How do you grip a surface where charges and greasy side chains sit side by side? That is the problem posed by this site on a bacterial plasmid maintenance system killer protein, where helices and a short strand mix acidic and basic residues with leucines and tyrosines.

Target sequence: MIKPCQIELTKGAEKDIIKVPSYIKEKLLLWVDSVERLGISKIRTIPGYHDEPLKGDRSGQRSIRLNKAYRAIYIENEQKEIVIISIIEVNKHDY

Starting antibody Fv: VH: QVQLVQSGAEVKKPGASVKVSCKGSGYTDPTSSLHWVRQAPGQRLEWIGEIYPYYGVTYYNQKFKGRVTLTVDISASTAYMELSSLRSEDTAVYYCARLVNLKERKILKMVWGQGTLVTVSS VL: DVVMTQSPLSLPVTPGEPASISCRSSQSRKIKLSFLRFNWYLQKPGQSPQLLIYGAFLRMSGVPDRFSGSGSGTDFTLKISRVEAEDVGVYYCMQYVGDSPTFGQGTKVEIK

Predicted structure:
């Protein structure tokens, strides 16, 4: 039985999204829709997003690649009947 | 160039079923979905549902629950919408639509089929 | 039971005039990512719908800059700064409300 996923934005992520190029907004929306429809577990297996855990001080956070320049950072919070996916940052990659 | 090509117009009697096809490409992309939308004469657009062809996962507008079935044949690159127990108010143009990635333009674009008129009359 | 309501439903214009179409969602709950999930479509006579504006204010490639969108939450507006004859057709707003895309009734723009 797959728990439904729900996407949320922090206030910081909302501010980030306003600043990014339109193509990045579109890519993020595609990911959001896919996660809510298919569940984060399925989407995490798709290699094109490069969904990876962050380490050190950012442990517990995960990164997805929206393109060569941009990423989104999110936290997964599993609750009794739902999985909450909180997007906390959308910004340029730090290579 | 991405294109969605739908089957031809159909005339049906009340109580029958209709199956509209939508031939396209990119149905092997795990995150790609195909939407079905209809428009009765003089009426607004109405979302019917969507399918993720790779997974076979479907979502339906509750208005059509129990009467609509979305399927896909990956090997034929063809999606199908079947609507059963037809009524006169199901007379409409039925569209398939999907979001495609136009990599060279760095944009996502929604592509629509040409539409399929289904007429339900006695 | 969420309804998207457009105003006006009929909009006769003289070429060169501005035009404005509003769209309101009746929903009683917050729509997450509301501006990202709001679109405007144009259906010209005899054609499939075409996406004009996505994310409330982002023009699709090839859409003239006389088209602009604005709004957030439950209230959105499409403006055409100077209507041209090619702009005739029915304009629909759409927003994902809950799990489903929901369209407005349409606004028929025509030359008077």
């Amino acid at each position: 039985m797959i728990k439904p996923c729900q996407i949320e934005l922090t206030k910081g992520a909302e501010k980030d999204i306003i600043k990014v190029p339109s193509y990045i907004k579109e890519k993020l929306l595609l990911w959001v829709d896919s996660v809510e429809r298919l569940g984060i577990s399925k989407i995490r297996t798709i290699p094109g997003y490069h969904d990876e855990p962050l380490k050190g001080d950012r442990s517990g956070q995960r990164s997805i690649r929206l393109n060569k320049a941009y990423r989104a950072i999110y936290i997964e919070n599993e609750q009794k009947e739902i999985v909450i996916i909180s997007i906390i940052e959308v910004n340029k990659h730090d290579y | 160039q991405v294109q969605l090509v739908q089957s031809g117009a159909e005339v049906k009697k009340p109580g029958a079923s209709v199956k509209v096809s939508c031939k396209g490409s990119g149905y092997t992309d795990p995150t790609s979905s195909l939407h079905w939308v209809r428009q009765a004469p003089g009426q607004r657009l109405e979302w019917i549902g969507e399918i993720y062809p790779y997974y076979g996962v479907t979502y339906y507008n509750q208005k059509f629950k129990g009467r609509v079935t979305l399927t896909v044949d990956i090997s034929a690159s063809t999606a199908y919408m079947e609507l059963s127990s037809l009524r006169s108010e199901d007379t409409a143009v039925y569209y398939c639509a999907r979001l495609v990635n136009l990599k060279e333009r760095k944009i996502l674009k929604m592509v629509w089929g040409q539409g399929t008129l289904v007429t339900v009359s006695s | 039971d969420v309804v998207m309501t457009q105003s006006p439903l009929s909009l006769p214009v003289t070429p060169g005039e501005p035009a404005s179409i509003s769209c309101r969602s009746s929903q009683s709950r917050k729509i997450k990512l509301s501006f990202l999930r709001f679109n405007w479509y144009l259906q010209k006579p005899g054609q499939s719908p075409q996406l004009l504006i996505y994310g409330a204010f982002l023009r699709m490639s090839g859409v003239p800059d006389r088209f602009s969108g604005s709004g957030s939450g439950t209230d959105f507006t499409l403006k055409i700064s100077r209507v041209e004859a090619e702009d005739v057709g029915v304009y629909y707003c759409m927003q994902y409300v809950g799990d489903s895309p929901t369209f407005g009734q349409g606004t028929k723009v025509e030359i008077k």

Every structure and binding outcome here is computed, with nothing measured. Each variant makes one swap in the parent, meaning the best design so far. Antibody residues are marked VH or VL, and numbering runs sequentially along each chain.

## VL Lys32Leu

Q: VL Lys32, in CDR-L1, rests against target Gln6. Is Lys32Leu a downgrade from the parent?

A: Yes, a predicted downgrade. Leucine only grazes target Leu9 and Glu14. VL Leu33 picks up target Ile7, but VH Asn101 loses its hydrogen bond to target Tyr23. A long, polar side chain probably suits this spot better.

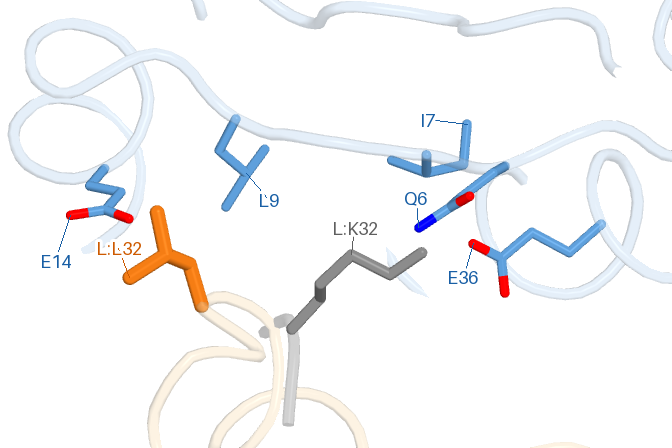
VL Lys32Leu, with the old side chain gray, the new one orange, and target residues including Gln6, Leu9 and Glu14 blue. Here and below, any dashes link polar atoms that lie close in one sampled model; only those that persist from model to model count as bonds in the text.

## VL Arg37Asn

Q: VL Arg37, in CDR-L1, forms salt bridges with target Asp33 and Glu36. With Arg37Asn, does the antibody hold the target better or worse than the parent does?

A: Worse, by prediction. Asparagine makes no lasting contact, and seems to lack the reach and charge these acids call for. New bonds elsewhere, including a salt bridge from VL Arg29 to target Glu36, do not compensate.

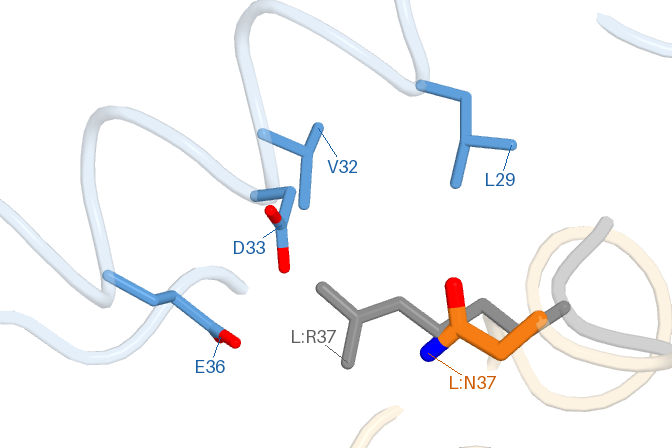
VL Arg37Asn beside target Asp33 and Glu36.

## VL Tyr96Arg

Q: VL Tyr96, in CDR-L3, has no stable hold on the target. True or false: Tyr96Arg weakens binding.

A: False; predicted binding improves, and this becomes the parent. Arginine sits near the like-charged target Arg37, which hardly explains the gain. The benefit may be indirect: VL Leu33 now meets target Ile7 and Glu8, and VL Phe35 meets target Glu14, although VL Tyr54 stops leaning on target Glu26.

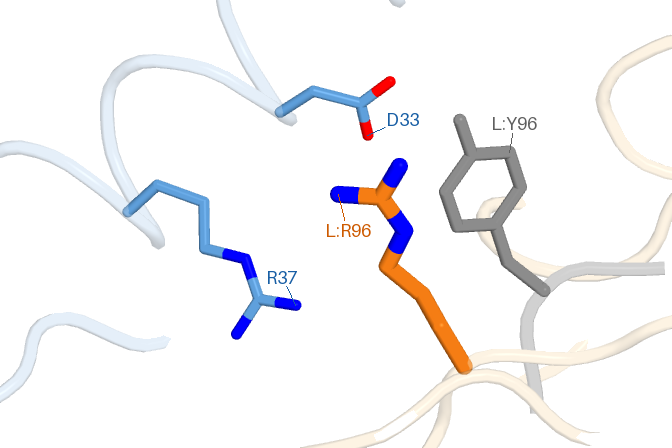
VL Tyr96Arg with target Asp33 and Arg37.

## VL Leu36Ile

Q: VL Leu36, in CDR-L1, nestles against target Leu9 and Leu29. Should Leu36Ile count as a downgrade?

A: No, a lateral move in the model, so the parent stays. Isoleucine touches the same leucines, as one might expect from a similarly greasy isomer.

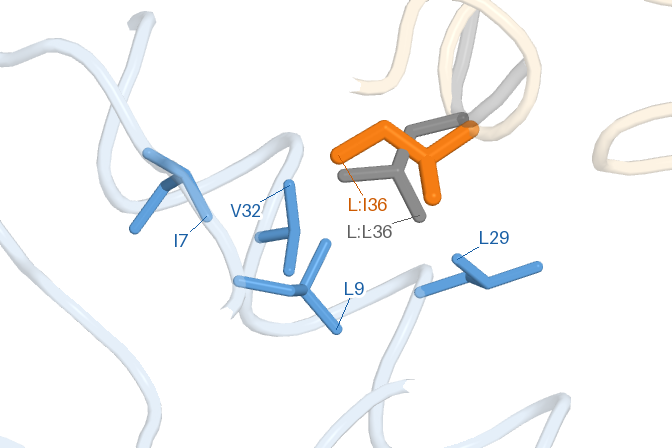
VL Leu36Ile near target Leu9 and Leu29.

## VL Ser61His

Q: VL Ser61, in CDR-L2, makes no consistent target contact. Is binding better or worse with Ser61His?

A: Neither; predicted binding is about equal, and serine stays. Histidine also appears too distant to contribute, and VL Phe35 slips off target Glu14 without evident cost.

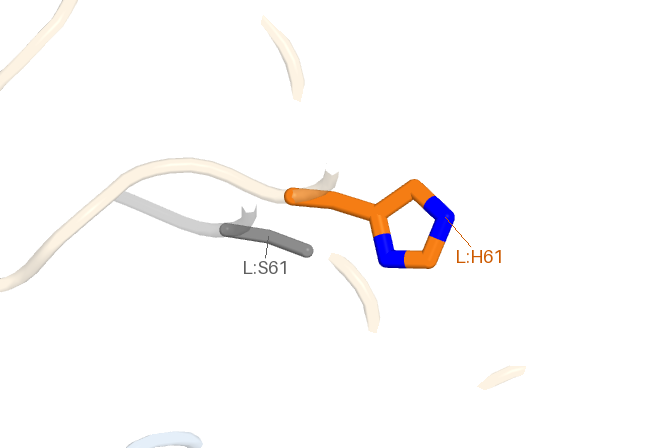
VL Ser61His, with no target residue close enough to draw.

## VH Tyr59Leu

Q: VH Tyr59, in CDR-H2, lies against target Arg37 and hydrogen-bonds to its backbone. True or false: Tyr59Leu binds less well than the parent.

A: True, predicted binding falls. Leucine keeps the packing but has no hydroxyl for the hydrogen bond, the likely cost. A new contact between VL Phe57 and target Lys25 does not rescue it.

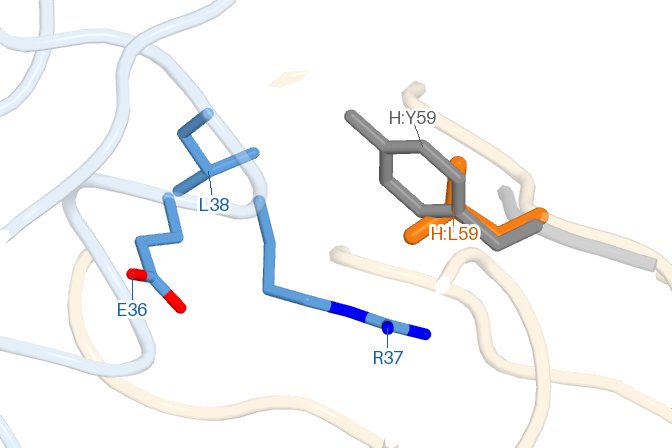
VH Tyr59Leu alongside target Glu36, Arg37 and Leu38.

## VH Ile107Arg

Q: VH Ile107, in CDR-H3, just brushes target Tyr23 and Glu26. Is Ile107Arg a step down?

A: No, a predicted step up, and it is carried forward. Arginine lies against both residues and forms a salt bridge with target Glu26. Its length probably closes the gap while bringing a complementary charge.

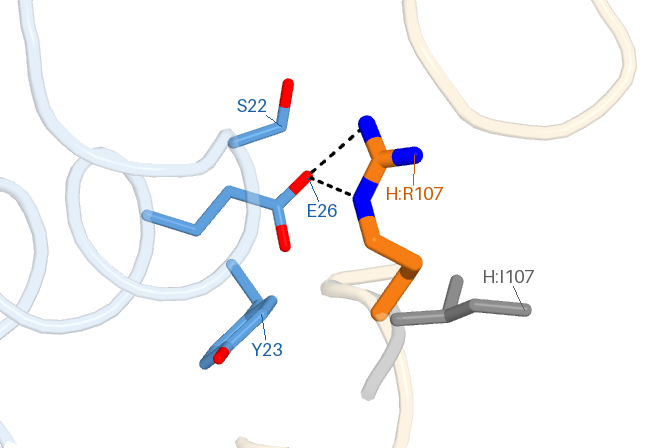
VH Ile107Arg with target Ser22, Tyr23 and Glu26.

## VH Arg107Tyr

Q: VH Arg107 now contacts target Tyr23 and pairs with target Glu26. Is the Arg107Tyr variant a better or worse binder than the parent?

A: Worse in the model, so arginine stays. Tyrosine only skims target Glu26. With both isoleucine and tyrosine trailing arginine, flexible reach and positive charge look more useful here than bulk.

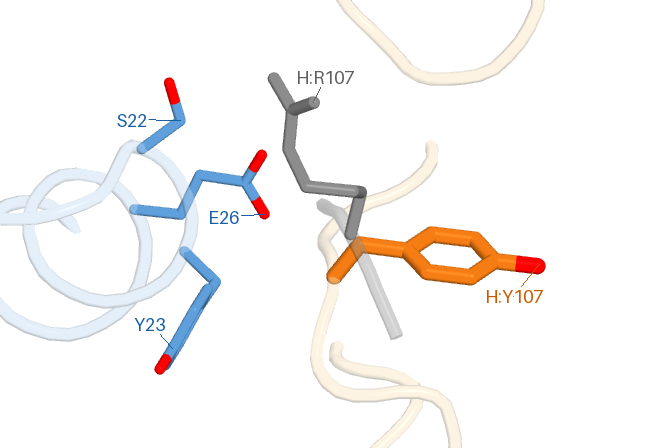
VH Arg107Tyr with target Ser22, Tyr23 and Glu26.

## VH Leu99Gly

Q: VH Leu99, in CDR-H3, lightly touches target Leu30. True or false: Leu99Gly loosens the antibody's hold.

A: True, it is expected to bind less well. Glycine loses the contact, though so faint a touch explains little. Removing the side chain may also leave the loop floppier and less well supported.

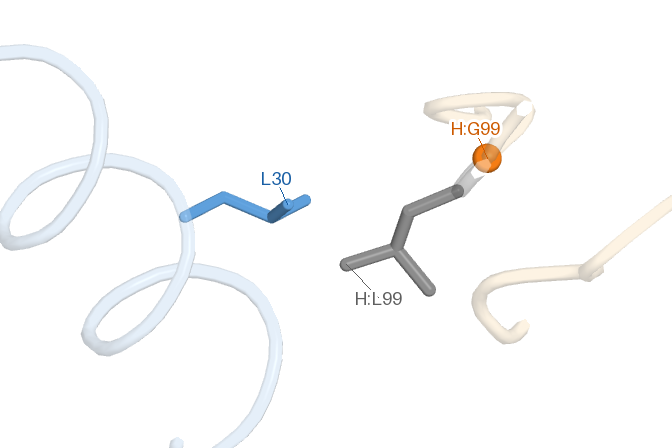
VH Leu99Gly near target Leu30.

## VL Tyr54His

Q: VL Tyr54, a framework residue, leans on target Leu29. Is Tyr54His a downgrade?

A: No, the prediction is essentially level, and tyrosine stays. Histidine keeps that contact and adds packing and a hydrogen bond with target Glu26. The bond may only repay the cost of taking polar groups out of water.

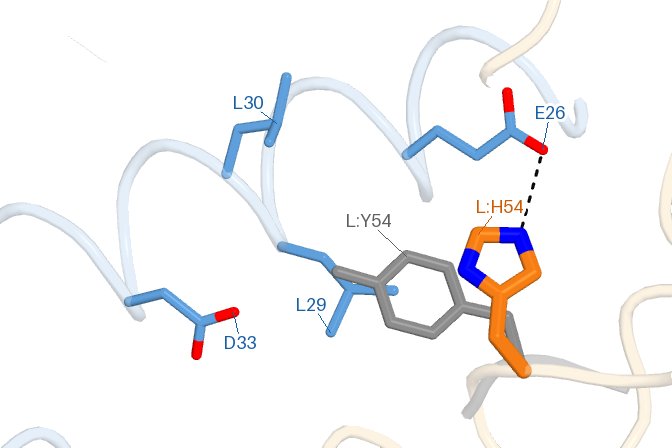
VL Tyr54His among target Glu26, Leu29, Leu30 and Asp33.

## VH Tyr52Ile

Q: VH Tyr52, in CDR-H2, presses against target Arg37 and Leu38. Does Tyr52Ile bind better or worse than the parent?

A: Far worse, by prediction. Isoleucine still meets both residues, but contacts elsewhere give way. VH Arg107 leaves target Tyr23, VL Asp99 loses its backbone hydrogen bond to target Arg37, and VL Arg96 loses a salt bridge it makes with target Glu36 in the parent. The broad ring may help seat the whole interface.

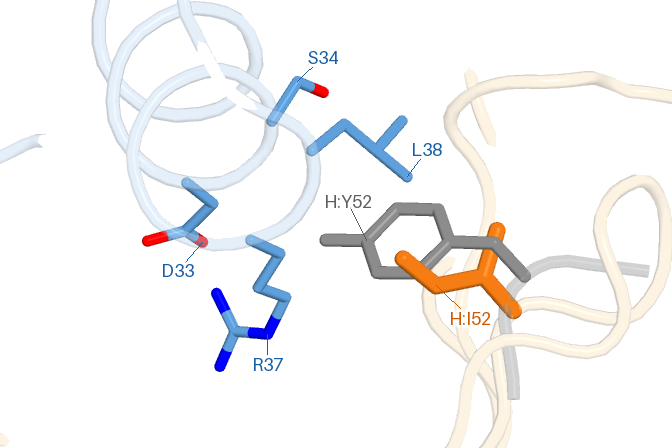
VH Tyr52Ile beside target Asp33, Ser34, Arg37 and Leu38.

## VH Asn101Val

Q: VH Asn101, in CDR-H3, has no persistent target contact in the current parent. True or false: Asn101Val weakens binding.

A: False; it is predicted to bind about as well. Valine grazes target Leu30, apparently too lightly to matter, and the parent stands.

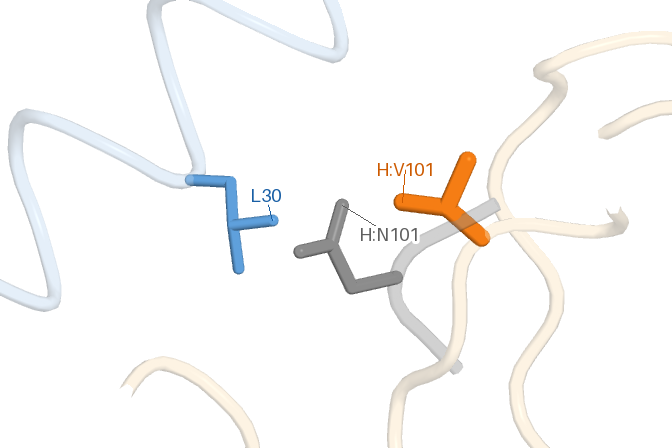
VH Asn101Val near target Leu30.

## VL Leu36Asn

Q: VL Leu36 still sits against target Leu9 and Leu29. Is the polar swap Leu36Asn a downgrade?

A: No, a computed lateral move, and leucine stays. Asparagine lets go of both, while VL Phe35 reaches target Leu29, perhaps compensating. Since isoleucine is also tolerated, this position looks forgiving.

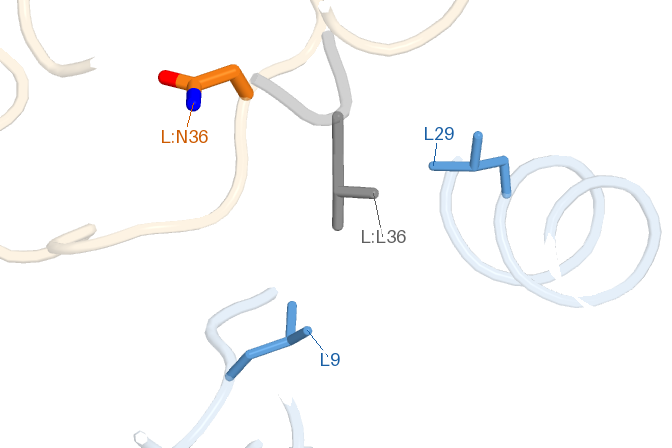
VL Leu36Asn with target Leu9 and Leu29.

## VH Glu104Asp

Q: VH Glu104, in CDR-H3, has no regular partner on the target. Is Glu104Asp better or worse?

A: Neither; modelled binding is about equal, and the parent is kept. Aspartate retains the charge and likewise finds no partner, so the interface probably feels little change.

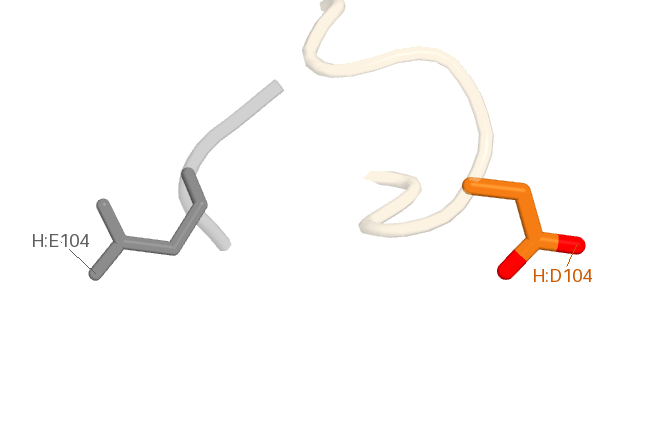
VH Glu104Asp, with the parent overlaid on the new pose and no target residue near enough to draw.

## VH Glu50Val

Q: VH Glu50, in CDR-H2, touches target Arg37 and forms a salt bridge with it. True or false: Glu50Val binds less well.

A: False; predicted binding holds about level, and glutamate stays. Valine keeps the packing without the bridge, while VH Tyr52 gains a hydrogen bond to target Asp33 that may offset the loss.

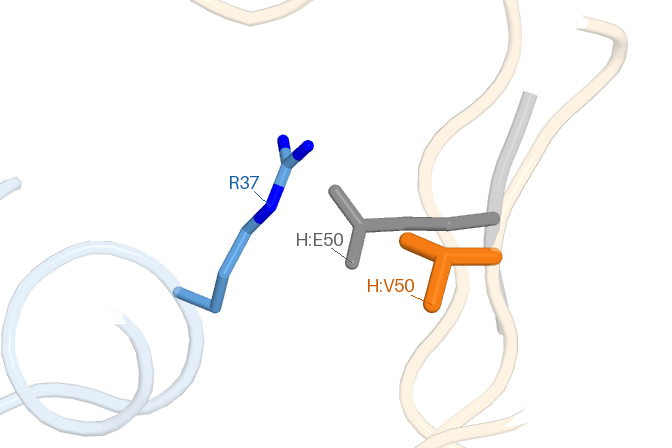
VH Glu50Val beside target Arg37.

## VL Leu33Asn

Q: VL Leu33, in CDR-L1, rests on Ile7 and Leu9 of the target's strand. Should Leu33Asn count as a downgrade?

A: No, a predicted upgrade, and the swap is kept. Asparagine lies against target Glu8 and Leu9, hydrogen-bonding to the Leu9 backbone and to target Glu14. Nearby, VL Lys32 gains target Glu8, VL Phe35 gains target Leu9, and VL Arg37 bonds to the backbone of target Ile7, though VL Leu36 leaves target Leu29. The amide probably fixes the loop along the strand through bonds that leucine's side chain cannot make.

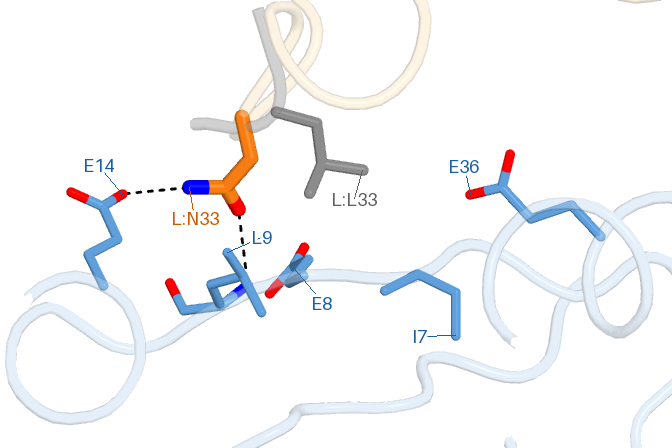
VL Leu33Asn with target Ile7, Glu8, Leu9 and Glu14.

## VL Leu58Phe

Q: VL Leu58, in CDR-L2, contacts target Ser22, Lys25 and Glu26. Does Leu58Phe leave the antibody with a tighter or looser grip than the parent's?

A: Neither; the prediction is about equal, so leucine stays. Phenylalanine settles on target Ile18 and Lys25. VL Tyr54 gains target Lys25 and Glu26 but loses a hydrogen bond to target Asp33, and VL Phe35 leaves target Leu9. These trades seem to cancel.

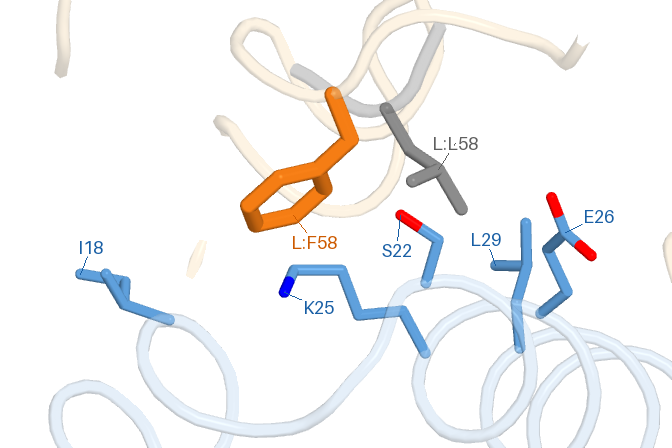
VL Leu58Phe among target Ile18, Ser22, Lys25 and Glu26.

## What this target wants

The best design carries VL Tyr96Arg/Leu33Asn and VH Ile107Arg, and is predicted to bind far better than the start, with a confidently modelled interface.

Its sequence: VH: QVQLVQSGAEVKKPGASVKVSCKGSGYTDPTSSLHWVRQAPGQRLEWIGEIYPYYGVTYYNQKFKGRVTLTVDISASTAYMELSSLRSEDTAVYYCARLVNLKERKRLKMVWGQGTLVTVSS VL: DVVMTQSPLSLPVTPGEPASISCRSSQSRKIKNSFLRFNWYLQKPGQSPQLLIYGAFLRMSGVPDRFSGSGSGTDFTLKISRVEAEDVGVYYCMQRVGDSPTFGQGTKVEIK

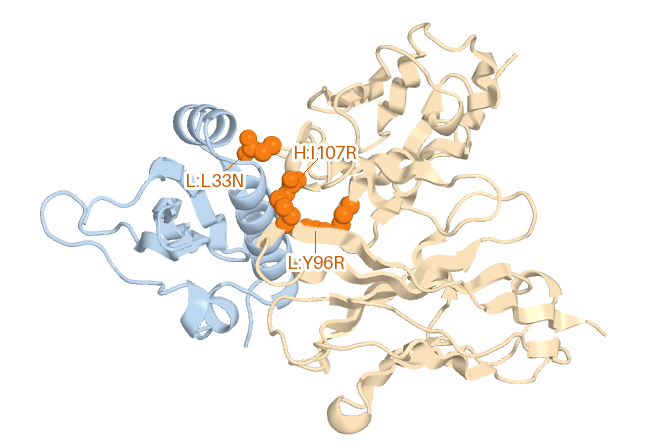
The whole final complex, with the target pale blue, the antibody pale orange, and side chains that differ from the start as orange spheres.

The predictions favor tyrosines at VH 52 and VH 59 around target Arg37, apparently for the ring of the first and the hydroxyl of the second. They favor arginines near the target's acids: VH 107 at Glu26, VL 37 at Glu36 and, for less clear reasons, VL 96. Along the target's strand they prefer polar side chains, with lysine at VL 32 and a hydrogen-bonding asparagine at VL 33.

The swap most worth avoiding is VH Tyr52Ile. The models also disfavor leucine at VH 59 or VL 32, the neutral residues tried at VH 107 and VL 37, and glycine at VH 99. They tolerate the swaps tried at VH 50, 101 and 104 and at VL 36, 54, 58 and 61, so long as the aromatic anchors, arginines and polar grip on the strand are in place.